Designing a nanobody against DinB

The target is the damage-inducible protein DinB from the Bacteroidota/Chlorobiota group.

Target sequence, which may be a single domain of the protein: MPTDPSRLIDLFDYTGWANDLILDAMEALEDGTEPAGEALRLMSHVARAQEIWLGRVQGTEAARQPIWPVFSREECRVRAGASLQAWRTHLASCTTEALDEPIAYRNSKGVAFTSTLGEIALHVVNHGTHHRAQVSRILRIAGHPPPATDYIFYRRRPGGG

Starting nanobody, numbered sequentially rather than by an antibody scheme: QVQLQESGGGTVQPGGSLKLSCSAAPEIILYTRAMGWFRQAPGQEREFVAGIKIYSGKTYYADSVKGRFTISRDNAMNAVYLQMNSVKAEDTAVYYCAAILYLRGRYYSGTPDYWGQGTQVTVSS

Predicted starting complex, target first:
Amino acid sequence: MPTDPSRLIDLFDYTGWANDLILDAMEALEDGTEPAGEALRLMSHVARAQEIWLGRVQGTEAARQPIWPVFSREECRVRAGASLQAWRTHLASCTTEALDEPIAYRNSKGVAFTSTLGEIALHVVNHGTHHRAQVSRILRIAGHPPPATDYIFYRRRPGGG
Amino acid sequence: QVQLQESGGGTVQPGGSLKLSCSAAPEIILYTRAMGWFRQAPGQEREFVAGIKIYSGKTYYADSVKGRFTISRDNAMNAVYLQMNSVKAEDTAVYYCAAILYLRGRYYSGTPDYWGQGTQVTVSS
Repeated sequence: MPTDPSRLIDLFDYTGWANDLILDAMEALEDGTEPAGEALRLMSHVARAQEIWLGRVQGTEAARQPIWPVFSREECRVRAGASLQAWRTHLASCTTEALDEPIAYRNSKGVAFTSTLGEIALHVVNHGTHHRAQVSRILRIAGHPPPATDYIFYRRRPGGG
Repeated sequence: QVQLQESGGGTVQPGGSLKLSCSAAPEIILYTRAMGWFRQAPGQEREFVAGIKIYSGKTYYADSVKGRFTISRDNAMNAVYLQMNSVKAEDTAVYYCAAILYLRGRYYSGTPDYWGQGTQVTVSS
């Protein structure tokens, strides 16, 4: 259980860094091919999930958007960046106690759940890592070495703390 | 301390060729988004020459050097090369290697994060 919003903010900053690397690497995939299309579908899903989960937390219409949109690579970058900044702003306004606040929501199939804010934030981070790993495999199979997106490399970056 | 190290500068006759090299320090290699070359002639602003995106291999050139210069990358050596062919007097300048890195939690700014110390290229008859 995270005990501090600042640790979650670090993970969201990591997510932004990792998304950037993957989105750049996807440019090596030939447009119109199955690998390019699947990678794009996965990263569109990552960007949308970031929007949807914040919408569920904040009670906005963003929570009801389709979960498998098709975006261009540039649109993925813009939407993923904007939603991560919105997450960062939301978490920066939270106390440690707010992370244990229960959030009631419905999934894309209309089934009701309750999860804490902290659990939801961690889920968004893990969800991104999961799908980026799938894109990394697509890159490797297509003959393109994927970027190193392990969290520990993010921490080791020049000027990083 | 030195993040980018240029080599290969010197004097070359008009119409000749020269190859510049730039190596990136090991600690920045994994984090490099793009590398490239800029140049600055006396009394002039520093100008873009050529660039390469590390993961996609996509290349970019200033109009003044298209067809004459070629940028390439050695994936194993973490080095970038600028092959200068059919050089002209106007190519005389200090050539700087530059790198743009993936930065913590922000978008690409377009401004290089690291610069080399520069290497002189002089085109003279």

Every structure and outcome here comes from comparing computer-predicted interfaces, with nothing measured in the lab.

The first variant, Arg104Ser/Tyr107Arg, changes the nanobody's CDR3 loop and performs about the same in silico as the starting design. Arg104 lies against the target's Tyr154 and Arg157, which puts positive charges close together. Serine removes that pairing and hydrogen bonds to Tyr154, while the new Arg107 only grazes target Val78. These look like useful changes, but together they bring no clear gain, so the starting design stays.

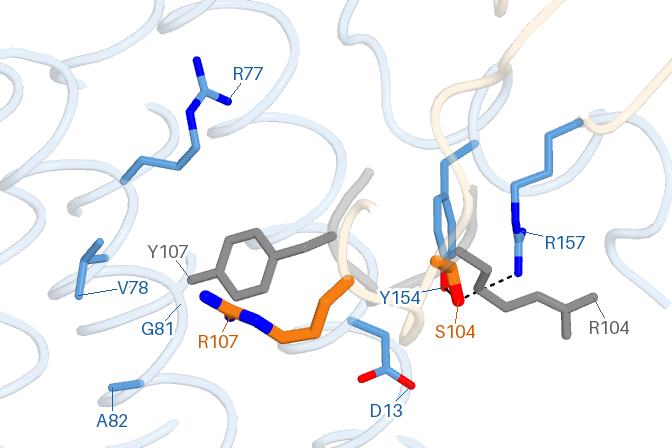
Arg104Ser/Tyr107Arg near target Val78, Tyr154 and Arg157, with old side chains in gray, new ones in orange and target residues in blue. Throughout, dashed lines are the polar contacts of just the one model drawn; some don't hold up in repeat predictions, and the text doesn't count them.

Glu27Asp/Arg33Glu, in CDR1, is far less likely to bind, by the model, which can no longer place the nanobody with confidence. The binder's Glu27 only brushes target Pro158, but Arg33 forms a salt bridge with target Asp24. Reversing that charge would set one acid against another. This is the likelier cause, although the substitutions are not tested separately, and both are dropped.

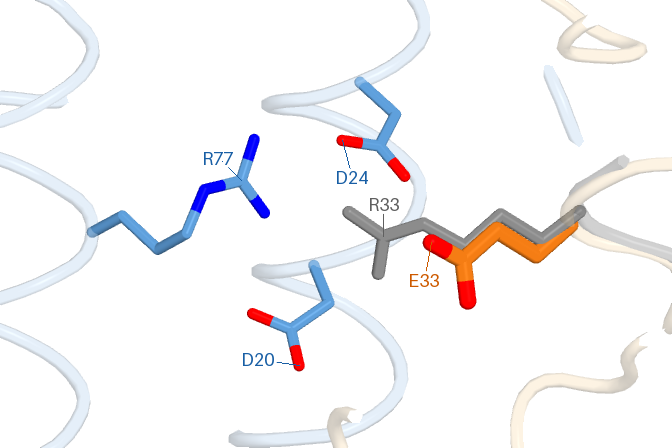
Arg33Glu with the target's Asp20, Asp24 and Arg77.

With Tyr60Leu/Tyr107Phe, the prediction is essentially unchanged. Binder Tyr60 has just a glancing contact with target Glu27, which leucine gives up, and neither tyrosine nor phenylalanine at 107 touches the target consistently. There seems to be little at stake in these swaps, and the starting design remains the best design so far.

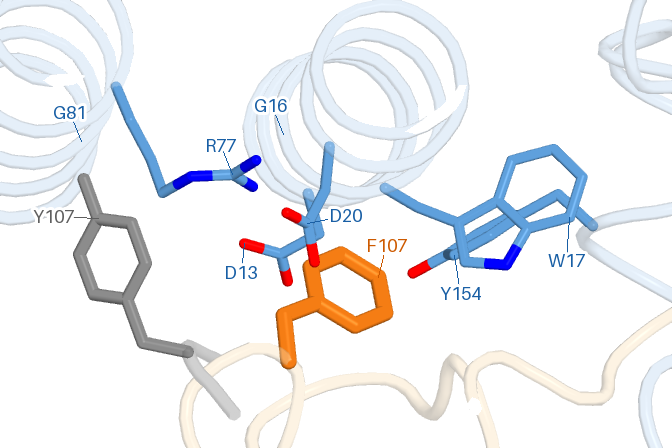
Tyr107Phe, shown with target residues including Asp20, Arg77 and Gly81.

Arg104Pro/Arg106Ala outperforms the starting design in silico. Proline keeps the contact with target Tyr154 without holding a positive charge beside target Arg157, and Ala106 settles against target Gly16, where Arg106 has no steady partner. Elsewhere, binder Gly105 gains a backbone-to-backbone hydrogen bond with target Asp13, and binder Lys53 gains a salt bridge with target Asp24. A stiffer, less bulky loop may sit closer to the target helix, though neither substitution can be credited alone. This becomes the best design so far.

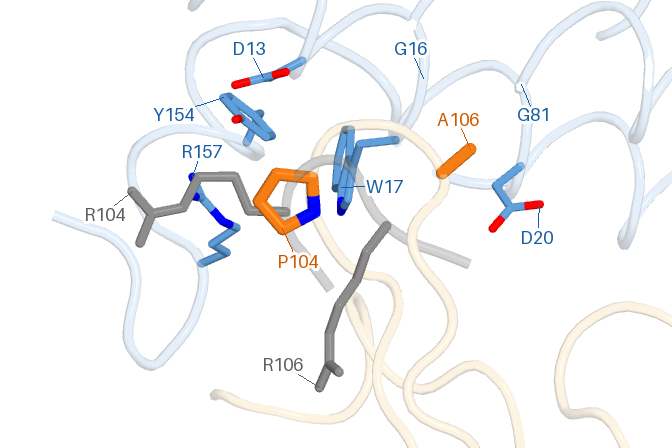
Arg104Pro/Arg106Ala with target Asp13, Gly16, Tyr154 and Arg157.

Made on that new background, Tyr102Met underperforms by a wide margin in silico. Tyr102 rests on the target's Asp20, Leu21 and Asp24 and hydrogen bonds to Asp24. Methionine still reaches Asp20 and Leu21 but loses Asp24. The salt bridges from binder Arg33 to target Asp20 and from binder Lys53 to target Asp24 also go, as does binder Ile28's contact with target Pro158. The tyrosine appears to help seat the other loops, and it stays.

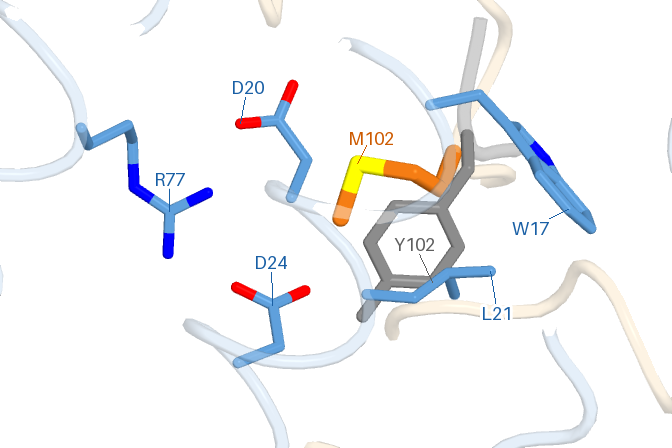
Tyr102Met beside Asp20, Leu21 and Asp24 of the target.

By the model, Tyr55Asn/Ala106Leu is less likely to bind than the best design so far. In CDR2, Tyr55 covers a nonpolar patch formed by target Leu21, Ala25 and Pro147, of which the smaller, polar asparagine reaches only Ala25. Leucine at 106 meanwhile trades target Gly16 for Gly81 and Gln85. Either the lost coverage or the added bulk in CDR3 could be responsible, and neither substitution is kept.

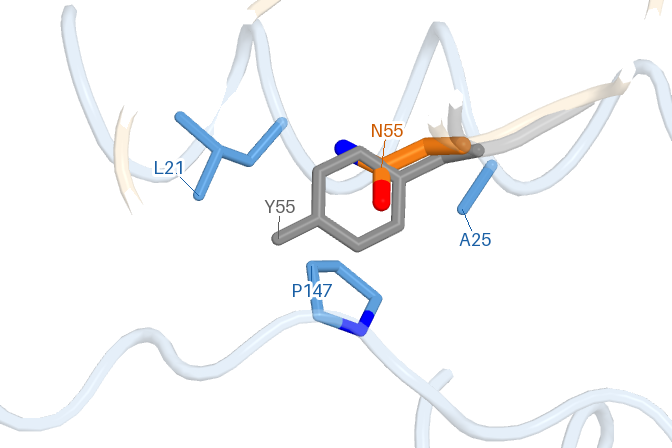
Tyr55Asn with target Leu21, Ala25 and Pro147.

Pro104Met underperforms in silico. Proline sits against target Tyr154, whereas methionine finds no lasting contact. The backbone hydrogen bond from binder Gly105 to target Asp13 disappears, along with the salt bridge from binder Lys53 to target Asp24. Both arrived with Arg104Pro/Arg106Ala, which suggests that proline's constrained backbone helps hold the loop in a useful shape. Pro104 is retained.

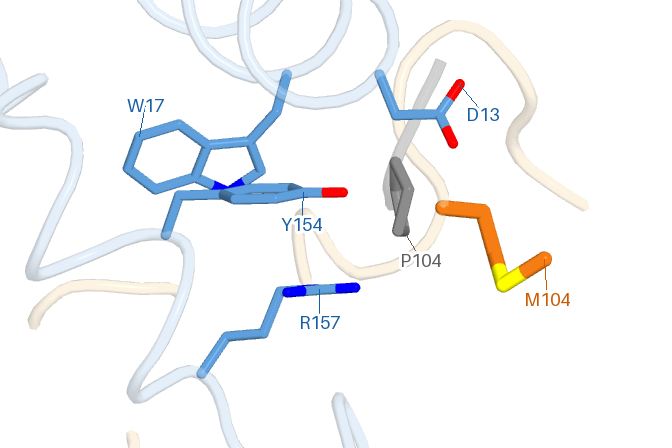
Pro104Met among the target's Asp13, Trp17, Tyr154 and Arg157.

The variant Tyr102Gln/Tyr114Asp is much less likely to bind, by the model, and yields no reliable complex. Binder Tyr114 only skims target Pro158, so suspicion falls mainly on position 102. Glutamine can form hydrogen bonds, but it lacks the flat ring that tyrosine lays across target Asp20 and Leu21. The new charge at 114 may also contribute, and the pair is discarded.

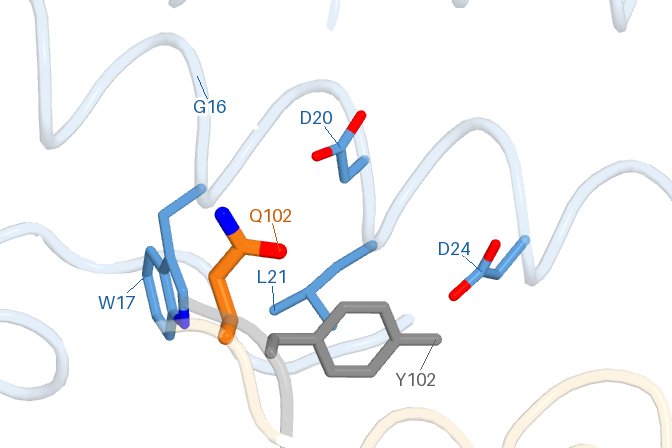
Tyr102Gln with target Trp17, Asp20, Leu21 and Asp24.

Leu103Gln outperforms the best design so far in silico. Leucine and glutamine both make only slight contact with target Trp17, so the contacts do not explain the gain. A polar side chain may simply suit a loop position that buries little against the target. Gln103 is carried forward alongside Pro104 and Ala106.

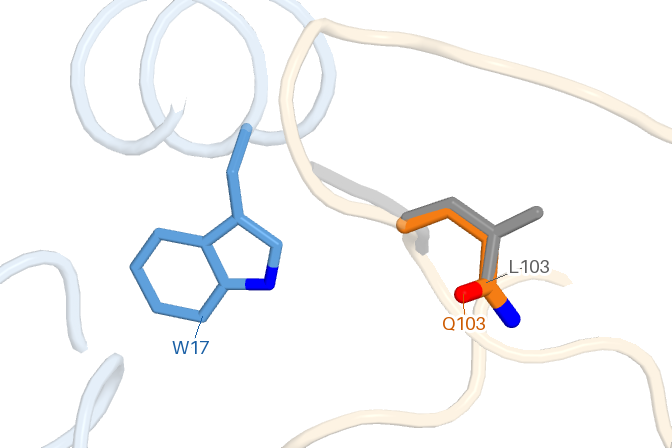
Leu103Gln next to target Trp17.

Next comes Lys58His/Gly105Arg, which the model finds less likely to bind. His58 hydrogen bonds to target Glu27, which the lysine hardly reaches. Arg105 forms a salt bridge with target Asp13, but it loses glycine's backbone hydrogen bond to that residue and comes close to the positive charge of target Arg88. Those costs may outweigh the new interactions, a reminder that added contacts need not improve a design. Neither substitution is adopted.

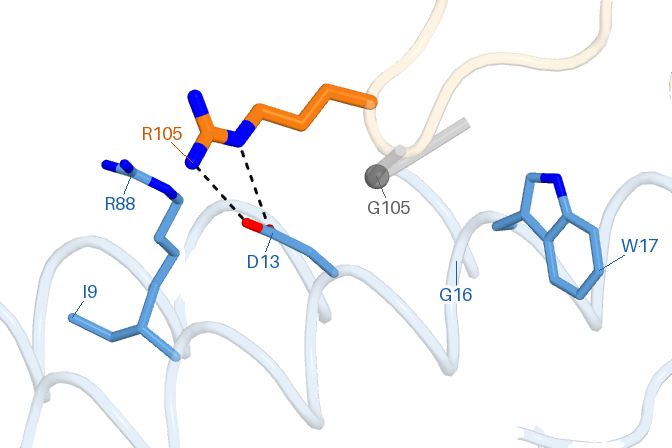
Gly105Arg with target residues including Asp13 and Arg88.

Arg33Lys/Tyr107Arg is more likely to bind, by the model, and becomes the best design so far. Like the arginine it replaces, Lys33 forms salt bridges with target Asp20 and Asp24 while lying near target Arg77. Arg107 lightly touches target Gln85, where the tyrosine has no regular contact. Such small differences leave the gain unexplained. Tyr107Arg also appeared in the neutral first variant, but with a different partner and background, so the credit cannot be assigned.

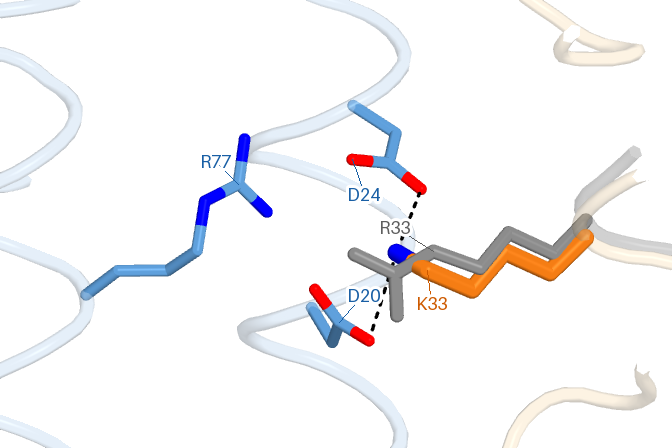
Arg33Lys alongside target Asp20, Asp24 and Arg77.

In silico, Tyr31Glu/Lys33Arg underperforms heavily. Binder Tyr31 nestles among target Trp17, Phe153, Arg157 and Pro158 and hydrogen bonds to the backbone of Phe153. Glutamate keeps only Arg157 and Pro158, and the binder's Ile28 and Leu101 both come away from Pro158. The restored Arg33 pairs with target Asp24 but not Asp20. Putting a charge in a partly aromatic site is plausibly the larger problem, though both substitutions may matter. Tyr31 and Lys33 stay.

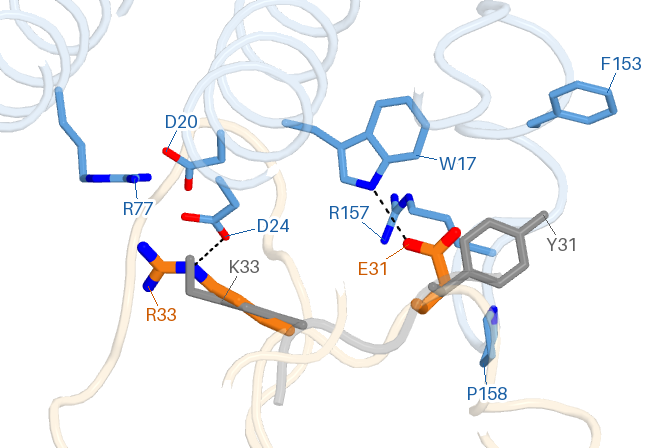
Tyr31Glu/Lys33Arg with target Trp17, Asp20, Asp24, Phe153, Arg157 and Pro158.

Gly105Thr makes the nanobody less likely to bind, by the model. Threonine preserves the backbone hydrogen bond to target Asp13 and also rests against that residue, so no lost contact accounts for the result. Glycine can adopt backbone angles that are awkward for other residues, and a need for that freedom would fit both this variant and the one containing Arg105. The glycine is kept.

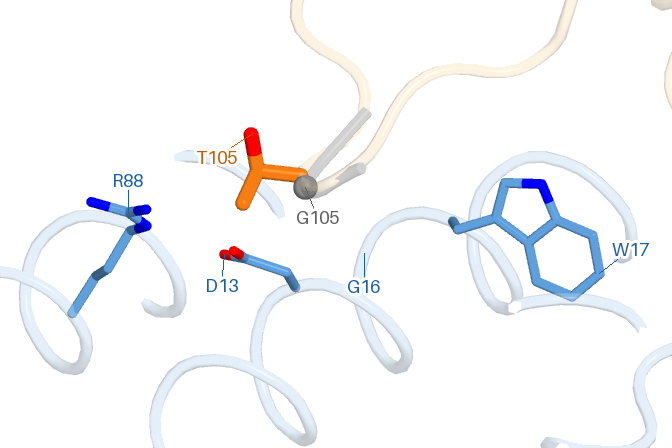
Gly105Thr near the target's Asp13, Gly16, Trp17 and Arg88.

Ser56Gly comes out about level with the best design so far in silico. Serine touches target Glu27 and hydrogen bonds to it, while glycine makes only faint contact with target Asp24 and Glu27. That hydrogen bond seems to be worth little, perhaps because water can satisfy the same groups. With nothing gained, Ser56 remains.

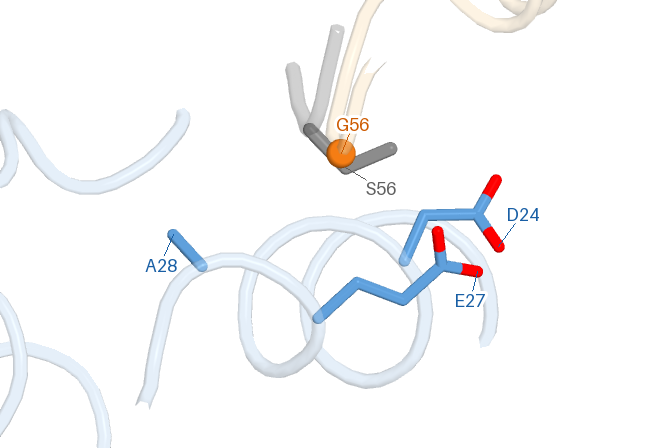
Ser56Gly with target Asp24, Glu27 and Ala28.

Tyr102Ile is far less likely to bind, by the model, and no dependable binding arrangement emerges. In the best design so far, Tyr102 spans target Trp17, Asp20, Leu21 and Asp24. Isoleucine is shorter and branched, and its side chain cannot hydrogen bond to Asp24. Taken with the methionine result, this suggests that hydrophobic character is not enough here. The substitution is rejected.

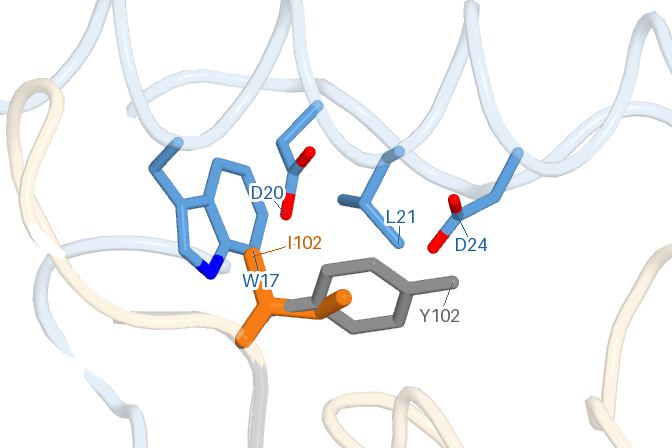
Tyr102Ile shown with Trp17, Asp20, Leu21 and Asp24 of the target.

Tyr31Val underperforms in silico. Valine holds on to target Trp17 but loses Phe153, Arg157 and Pro158, as well as the hydrogen bond to the Phe153 backbone. Binder Val2 and Tyr114 pick up contacts with Pro158, and binder Tyr102 gains a backbone hydrogen bond to Trp17, while binder Tyr55 slips off target Leu21. Valine is probably too short to fill the site, and Tyr31 stays.

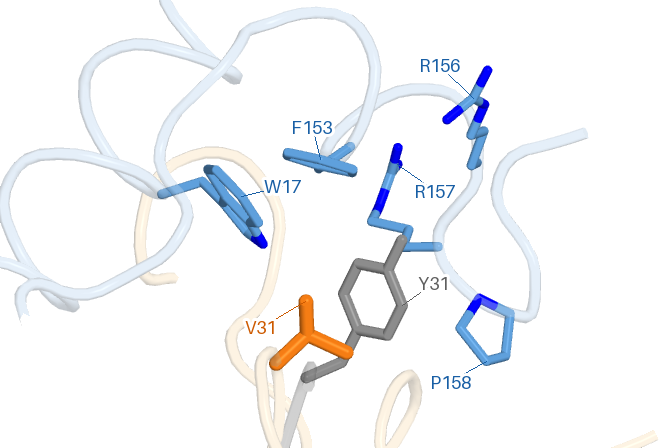
Tyr31Val among target Trp17, Phe153, Arg157 and Pro158.

With Tyr102Trp/Arg107Leu, the design underperforms severely in silico, and its position on the target becomes uncertain. Arg107 has only a marginal contact with target Gln85, which points to position 102 as the likelier cause without proving it. Tryptophan is aromatic, but it is bulkier than tyrosine and lacks the hydroxyl suited to target Asp24. Both substitutions are set aside.

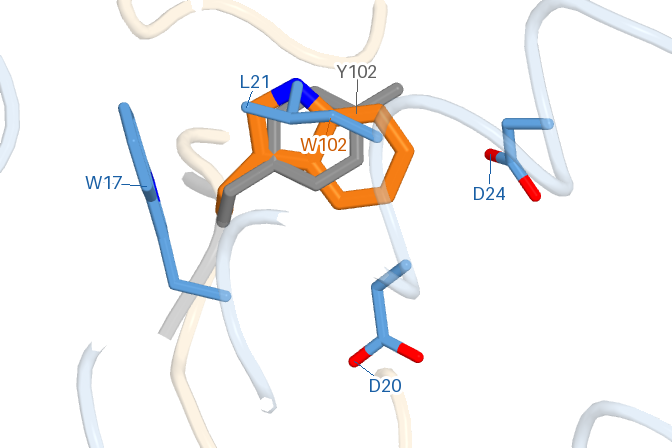
Tyr102Trp with the target's Trp17, Asp20, Leu21 and Asp24.

The model rates Ile28Thr/Tyr102Arg as much less likely to bind and cannot settle on a trustworthy complex. Arginine might seem a good match for target Asp20 and Asp24, but binder Lys33 already pairs with both, and a flexible, charged chain probably cannot replace the ring against target Trp17 and Leu21. Threonine at 28 may also weaken isoleucine's nonpolar contact with target Pro158. Neither is carried forward.

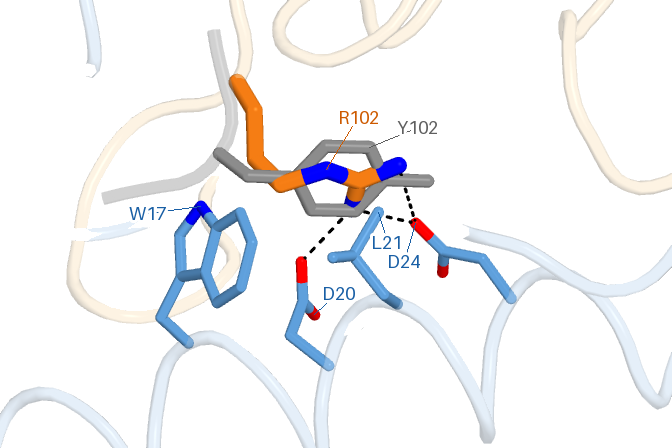
Tyr102Arg beside target Trp17, Asp20, Leu21 and Asp24.

The best design overall is Arg33Lys/Leu103Gln/Arg104Pro/Arg106Ala/Tyr107Arg. It far outperforms the starting nanobody in silico, and its interface is predicted with confidence.

Final sequence: QVQLQESGGGTVQPGGSLKLSCSAAPEIILYTKAMGWFRQAPGQEREFVAGIKIYSGKTYYADSVKGRFTISRDNAMNAVYLQMNSVKAEDTAVYYCAAILYQPGARYSGTPDYWGQGTQVTVSS

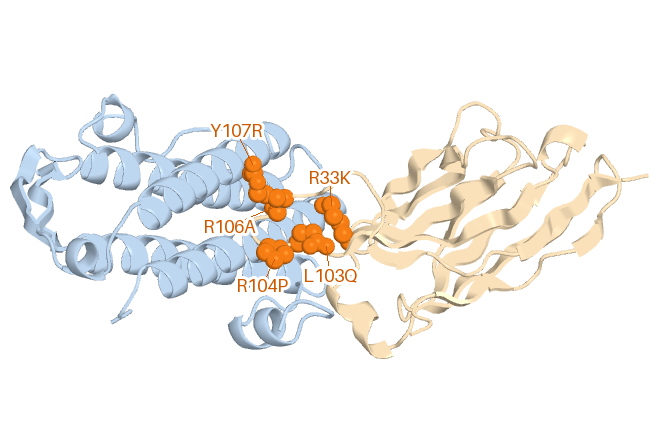
The whole final complex, with the target in pale blue, the nanobody in pale orange and side chains that differ from the start as orange spheres.

The predictions favor a binder anchored by tyrosines at 102 and 31, each combining a ring for packing with a hydrogen bond. Tyr102 lies along the target helix from Trp17 to Asp24, and every variant that replaces it fares far worse. Tyr31 fills the site formed by target Trp17, Phe153, Arg157 and Pro158. Around these, binder Tyr55 covers target Leu21, Ala25 and Pro147, and the nonpolar Ile28 and Leu101 meet target Pro158, although their separate contributions are untested.

The target's acidic Asp20, Asp24 and Glu27 are met by positive charges at binder positions 33 and 53, with hydrogen bonds from Tyr108 and the apparently dispensable Ser56. In CDR3, the predictions prefer glutamine to leucine at 103, followed by a compact Pro104, Gly105 and Ala106, which rests on target Tyr154 and Asp20 and brings the backbone up to target Asp13.

By the same predictions, a designer should avoid replacing Tyr102, shortening the side chain at 31, or giving up Pro104 or Gly105. The paired substitutions also argue, less directly, against acidic residues at 31 and 33, a small polar residue at 55 and a bulky one at 106.